The binder covered a largely helical surface of a PhoU domain-containing protein from Archaea. One part of this surface was a nonpolar patch rich in leucine and alanine, and beside it lay a more polar region where several arginines surrounded an aspartate and a tryptophan. The binder, a 76-residue miniprotein, lay across both with its first two helices. All structures and binding effects described here came from computation, and none was measured.

Target sequence: MSPPPVRTNLDERMAILRGMMDRFFQMVHEGYTSTYREADRDVAFQESMELRSDAAAQAEHLAQELLLVLSLNQPLLSDLRIVAASLRSLDVLERLARHARDIANARRDWAERAKEGANFPIGISEGLDSMHNDVLELLGLARACFVKQESVPVERILELHSSANKVFDETLAALLEESKSKVAGREGRMLLVTIARRLERSAYNLMRLFDLWNHAQTNQWIRFESMAHED

Starting binder sequence: SEDERLAEAFKKLLTFFKREEKQLAEAAAKSSGSKSERRFSRYRSDFKSSYRTLLKIAKKFGFPEIVAIIEELLNQ

This is the structural model for those sequences.
Amino acid sequence: MSPPPVRTNLDERMAILRGMMDRFFQMVHEGYTSTYREADRDVAFQESMELRSDAAAQAEHLAQELLLVLSLNQPLLSDLRIVAASLRSLDVLERLARHARDIANARRDWAERAKEGANFPIGISEGLDSMHNDVLELLGLARACFVKQESVPVERILELHSSANKVFDETLAALLEESKSKVAGREGRMLLVTIARRLERSAYNLMRLFDLWNHAQTNQWIRFESMAHED
Amino acid sequence: SEDERLAEAFKKLLTFFKREEKQLAEAAAKSSGSKSERRFSRYRSDFKSSYRTLLKIAKKFGFPEIVAIIEELLNQ
Repeated sequence: MSPPPVRTNLDERMAILRGMMDRFFQMVHEGYTSTYREADRDVAFQESMELRSDAAAQAEHLAQELLLVLSLNQPLLSDLRIVAASLRSLDVLERLARHARDIANARRDWAERAKEGANFPIGISEGLDSMHNDVLELLGLARACFVKQESVPVERILELHSSANKVFDETLAALLEESKSKVAGREGRMLLVTIARRLERSAYNLMRLFDLWNHAQTNQWIRFESMAHED
Repeated sequence: SEDERLAEAFKKLLTFFKREEKQLAEAAAKSSGSKSERRFSRYRSDFKSSYRTLLKIAKKFGFPEIVAIIEELLNQ
């Protein structure tokens, strides 16, 4: 008796793709973390440039593998939605790598100003760290969705996104008050706004990953970031 | 025939992205105000990024029909 057609071929390829996605999520998560926490700002920036380059290469490689799955296996509706969501997620992850580079560059420029006597406003650093932690948790939750096929943890992602937005608004307001002082100077304040903006944009773009996964899982299109801004 | 299968896969994925973009445009039209337009514009940017990724791959595989389709989509 000849063996029946092996459905496990598609299942095996999808499992391999999840492993590749897991590595990509890990690369971005680790790089986003280390380039922010690295005390040597020149090293942090150099590592962030490598992260951006590696993320771009990984995104292209994964896109080719996703298309090969489509061409060889003709996945059904739910598997097609997963492949499409995975392909679109690559753009989001690559963008996060670019945000990490922008943040590392701005922090390097800030370190040069500190050598010239500029003082870092203490309340601002805590706000930036809070947003960075929110981004990392959102990224970990998105990784669990795509890799472990977990459902979107709606309450938690709304809480994290709302926290990042609230802290961003508070940080921006504090920096505007600092414009009446000599603590950071005008150019220093612009660097800090750049950092805060990239962190806020990272959280915003991460909400897209949950929209994509939810559509893949449920065939329903929901804009989770709109729910956070109820008004 | 491998080339034919890959070209079909490109077309299937492009059709799926176009369908999703249309669904988002229709959802935005049901919502009023400039917030709807900003949301749709942001998603269009993400679709364009996806199309650019596929364009690089279609050029690498040498599929001029697919390249032309994607370039048309990017100009919309």

Each mutant was made from the incumbent, the highest-ranking design at that point, and was compared with it. Replacements always refer to the binder.

The double mutant L24E/Y43L ranked higher than the starting design. In helix 1, L24 had rested against target W221; the glutamate kept that contact and added salt bridges to target R88 and R208. In helix 2, Y43 had hydrogen-bonded to target D211 and lain against W221 and R223, whereas the leucine only grazed R88 and R208. Binder S49 also lost its hydrogen bond to target D91. An acid among arginines plausibly outweighed these losses, although the two replacements were not tested separately. This mutant became the incumbent.

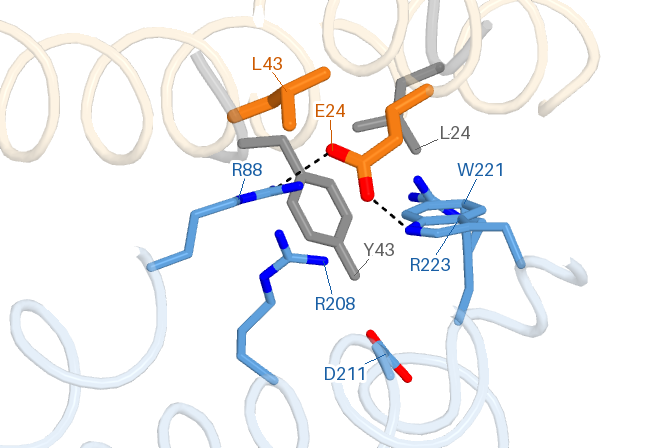
L24E/Y43L is shown with target R88, R208, D211, W221 and R223, with old side chains in gray, new ones in orange and target residues in blue. Only one of the repeated predictions is pictured each time, with dashes for its possible hydrogen bonds; the text follows the consensus of the predictions, so the two can differ.

L13Q was predicted to be strongly deleterious. Binder L13, in helix 1, had sat against target L70 and A84 in the nonpolar patch, and with glutamine there the binder could not be placed on the target with confidence. The likely cause was the cost of burying a polar amide among side chains that offer it no hydrogen bonds. The incumbent was retained.

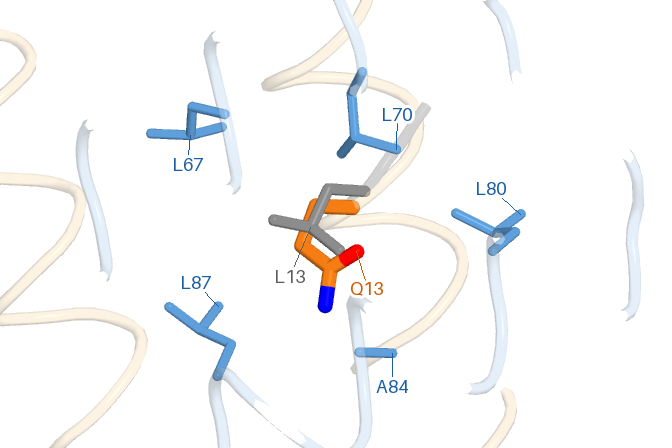
L13Q, overlaid on the incumbent's pose, is shown with target L67, L70, L80, A84 and L87.

L43V was expected to help binding. The leucine had been only marginally in touch with target R88 and R208, and the valine made no consistent contact with the target at all. Elsewhere, binder F16 gained a contact with target L77. A shorter side chain may have let the helices settle more comfortably, but the contacts at position 43 did not themselves explain the gain. V43 was carried forward together with E24.

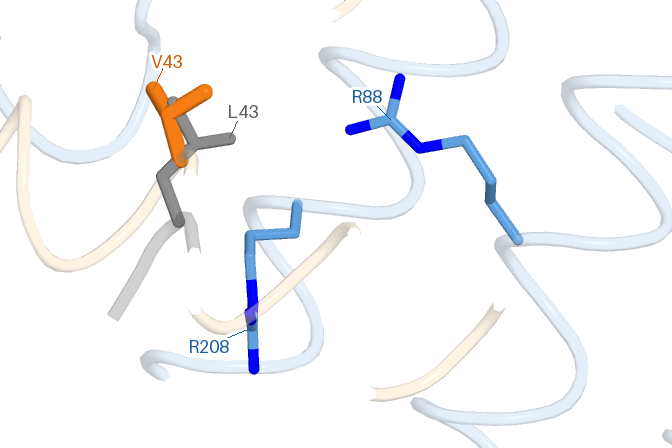
L43V is shown with target R88 and R208.

Q23E was predicted to be neutral. Both glutamine and glutamate at this helix 1 position merely brushed target H215 and W221. The added charge found no salt-bridge partner, which suggested that acidity alone was of little use at the rim of the site. Q23 was kept.

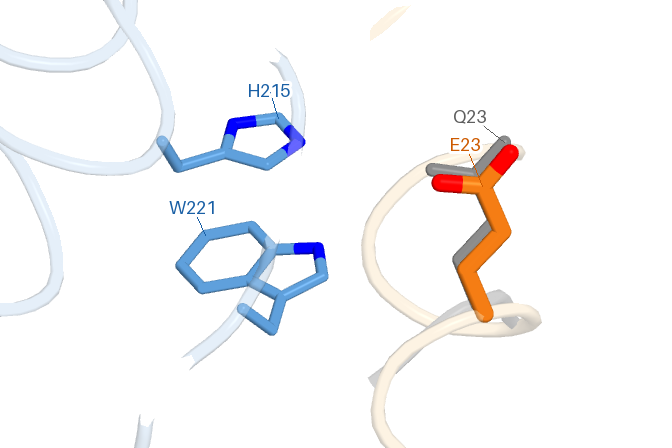
Q23E is shown with target H215 and W221.

The mutant S49G ranked about level with the incumbent. The serine, in helix 2, had lain against target D91, which the glycine hardly reached, and binder E24 picked up a salt bridge to target R223. Either the serine contact was worth little or the new ion pair offset its loss. The replacement was not adopted.

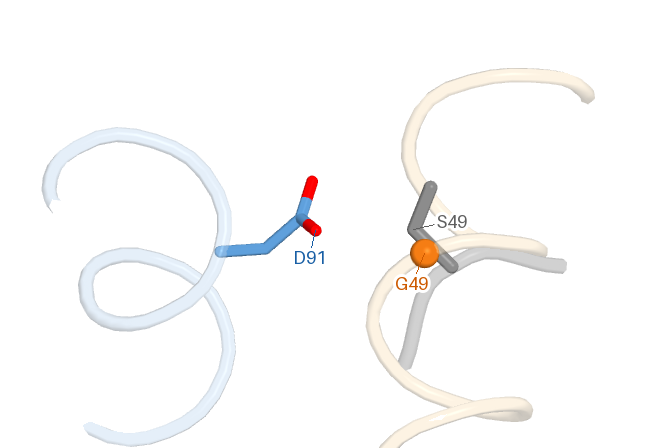
S49G is shown with target D91.

F16M/A27D was expected to hurt binding severely. The ring of F16, in helix 1, had covered target L77, L80, R81 and A84; methionine reached L80, R81 and A84 but not L77. Position 27 stayed at the fringe of target R223 as either alanine or aspartate. Binder K12 and Q23 gained contacts with target L80 and W221, respectively, but the hydrogen bond from binder E20 to target H215 and the salt bridge from binder R42 to target E225 disappeared. Exchanging a broad, rigid ring for a flexible chain seemed the likelier cause, though a contribution from A27D could not be excluded. Neither replacement was kept.

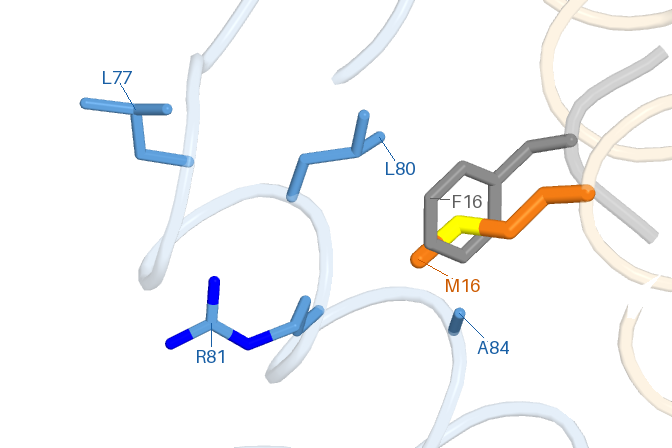
F16M is shown with target L77, L80, R81 and A84.

S50H was predicted to be harmless, with no benefit either. S50, in helix 2, had been hydrogen-bonded to target D91, including through the backbone. The larger histidine hydrogen-bonded to both D91 and R88 and pressed against them. Meanwhile binder S49 lost contact with D91, and the salt bridges from binder R42 to target E225 and from binder K60 to target E60 were lost. Local gains and losses elsewhere appeared to cancel, and the incumbent stood.

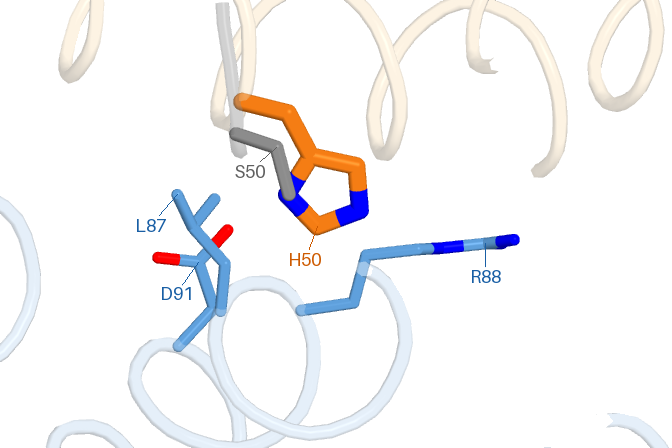
S50H is shown with target L87, R88 and D91.

R19Y/E24L ranked lower than the incumbent. R19, in helix 1, had only skimmed target L77, and the tyrosine found no lasting contact. Restoring leucine at position 24 preserved the contact with target W221 but removed the salt bridge to R88. Binder L13 gained target L87, while binder F16 lost L77 and binder R42 lost E225. The result agreed with a useful role for the E24 charge, without separating it from the effect of R19Y. The mutant was discarded.

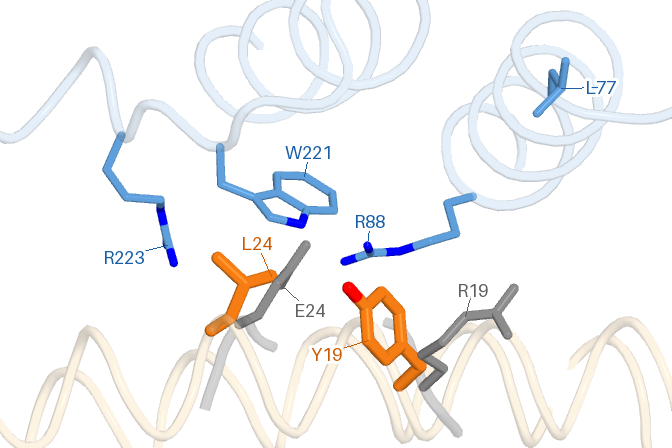
R19Y/E24L is shown with target L77, R88, W221 and R223.

D46E left the ranking essentially unchanged. The aspartate, in helix 2, had lain against target R208 and formed a salt bridge with it. The longer glutamate did the same and also reached R88. Because binder E20 and E24 already paired with R88, another acid there may have added little. D46 was retained.

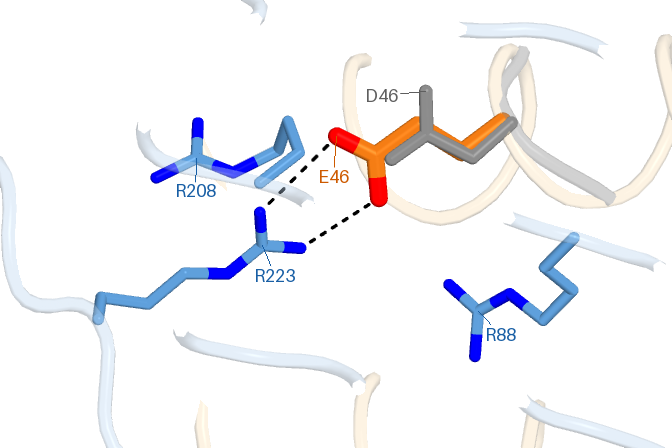
D46E is shown with target R88, R208 and R223.

F16M/E24D was predicted to be very harmful. Methionine at position 16 touched target L80 and A84 but gave up L77 and R81. The shorter acid at position 24 stayed against target W221 and paired with R223 in place of R88. Binder E20 again lost its hydrogen bond to target H215, and binder R42 its salt bridge to E225. Two large drops now shared F16M, which pointed to the loss of the ring, although each involved a second replacement. The incumbent was unchanged.

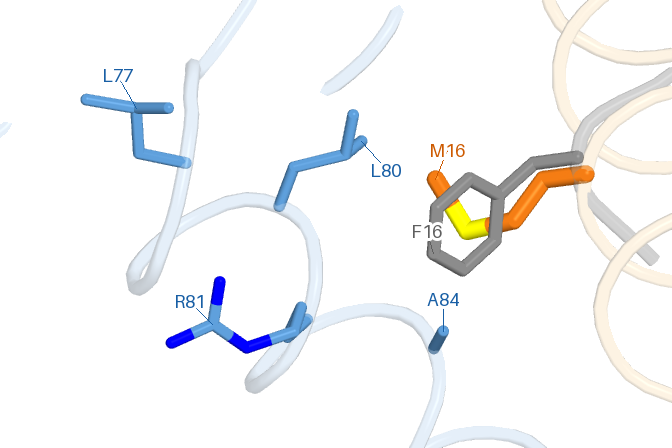
F16M is shown with target L77, L80, R81 and A84.

L13Q, now made in the background containing V43, ranked far lower. This time a pose was obtained, in which the glutamine lay against target L70 and L87, where the leucine had touched L70 and A84. Binder F16 lost target L77 and binder R42 lost E225, while binder E24 gained a salt bridge to R223. The amide could evidently fit, so the penalty more probably reflected its polarity than its size. L13 was kept.

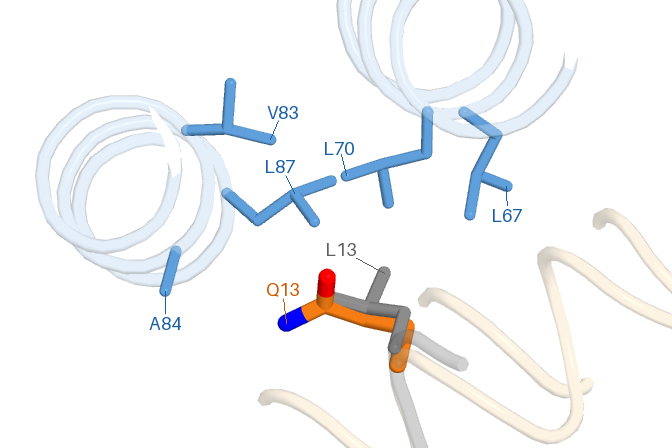
L13Q is shown with target L67, L70, V83, A84 and L87.

F17L was predicted to be beneficial. The phenylalanine, in helix 1, had contacted target A84, L87 and R88, and the leucine retained only R88. Binder S50, on the neighboring helix, now touched target L87. The ring may have been slightly too bulky for this spot, with leucine allowing helix 2 to approach the patch while keeping the position nonpolar. This mutant became the incumbent, carrying L17, E24 and V43.

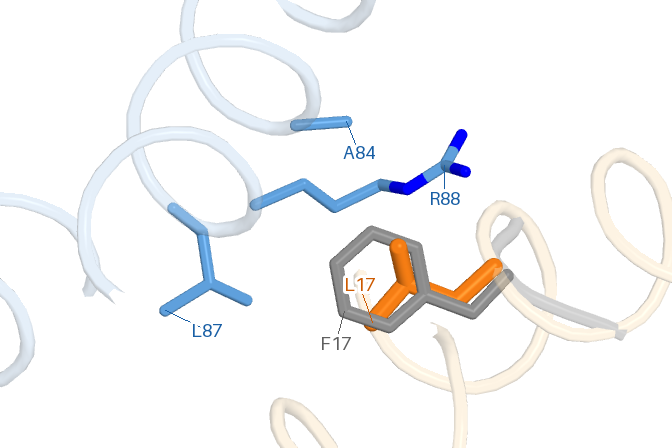
F17L is shown with target A84, L87 and R88.

A29E was expected neither to help nor to hurt. Neither residue at this helix 1 position made a persistent contact with the target. Binder A27 gained a contact with target W221, while binder L13 lost A84, L17 lost R88 and E20 lost its salt bridge to R88. Those shifts were not reflected in the ranking, and A29 was retained.

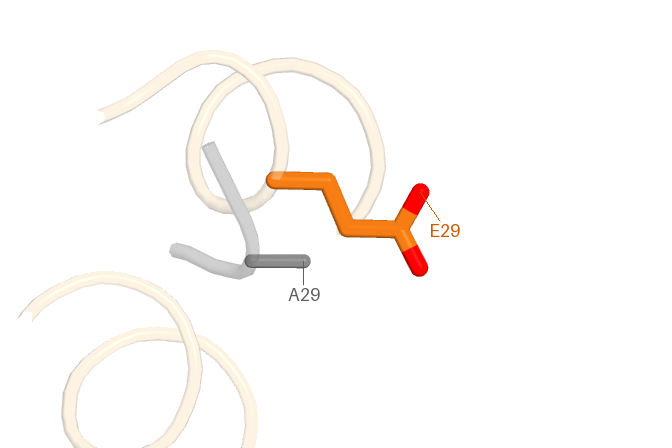
A29E is shown, with no target residue near enough to be drawn.

D46E, repeated in the L17 background, was predicted to be neutral. Here the aspartate had formed salt bridges with target R95 and R208 but lay close to the like charge of target D91. The glutamate avoided D91, paired with R88 and R208 and rested against R208, while binder K60 lost its salt bridge to target E60. Either acid seemed able to find arginine partners, and the incumbent stood.

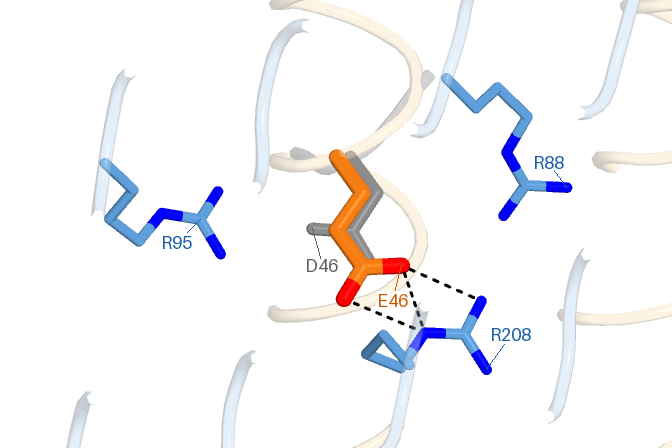
D46E is shown with target R88, R95 and R208.

L6S/F16W was expected to hurt binding. L6, early in helix 1, had lain against target L67 and S71, and the small, polar serine made no stable contact. Tryptophan at position 16 kept target L77, L80 and R81 but not A84. Binder A9 gained target L67 and binder L13 exchanged A84 for L87, while binder E20 lost its hydrogen bond to H215 and binder K56 its contact with target E60. Lost nonpolar coverage at position 6, a poorer fit of the larger ring, or both could have been responsible. The mutant was not adopted.

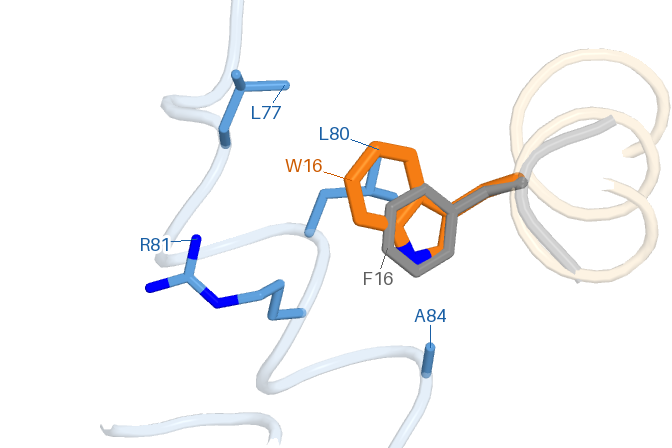
F16W is shown with target L77, L80, R81 and A84.

The best design overall was therefore F17L/L24E/Y43V. It ranked far higher than the starting design, and its interface was predicted with confidence.

Final binder sequence: SEDERLAEAFKKLLTFLKREEKQEAEAAAKSSGSKSERRFSRVRSDFKSSYRTLLKIAKKFGFPEIVAIIEELLNQ

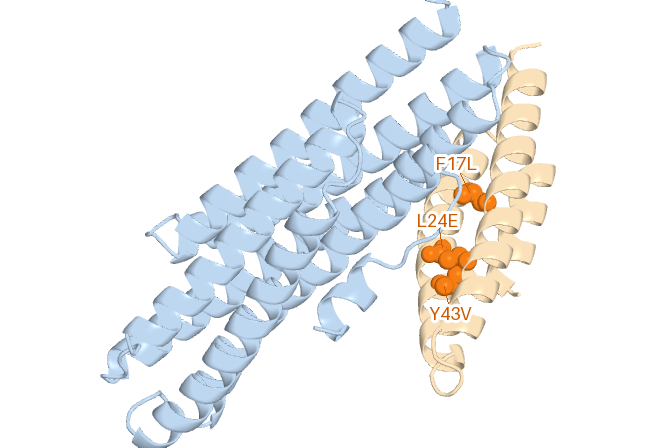
The whole final complex is shown with the target in pale blue, the binder in pale orange and the side chains that differ from the start as orange spheres.

Taken together, the predictions favored a binder that met the target's nonpolar patch with nonpolar side chains and its arginines with well-placed acids. Binder L6, A9, F10, L13, F16, L54 and I57 covered the patch around target L67, L70, L77, L80, A84 and L87. Leucine at position 13 had the clearest support, since glutamine there was strongly disfavored in both backgrounds. Phenylalanine appeared preferable at position 16 and leucine at position 6, although neither position was changed alone. More bulk was not always favored: leucine outranked phenylalanine at position 17, and valine outranked leucine at position 43.

In the polar region, the predictions favored glutamate at binder position 24, where it lay against target W221 and reached R88, R208 and R223. It was accompanied by binder E20, paired with target R88 and H215, and by either acid at position 46, facing R208. The changes tried at positions 23, 29, 49 and 50 brought no predicted advantage. The models argued chiefly against placing a polar group in the nonpolar patch and, less directly, against giving up the phenyl ring at position 16 or the glutamate at position 24.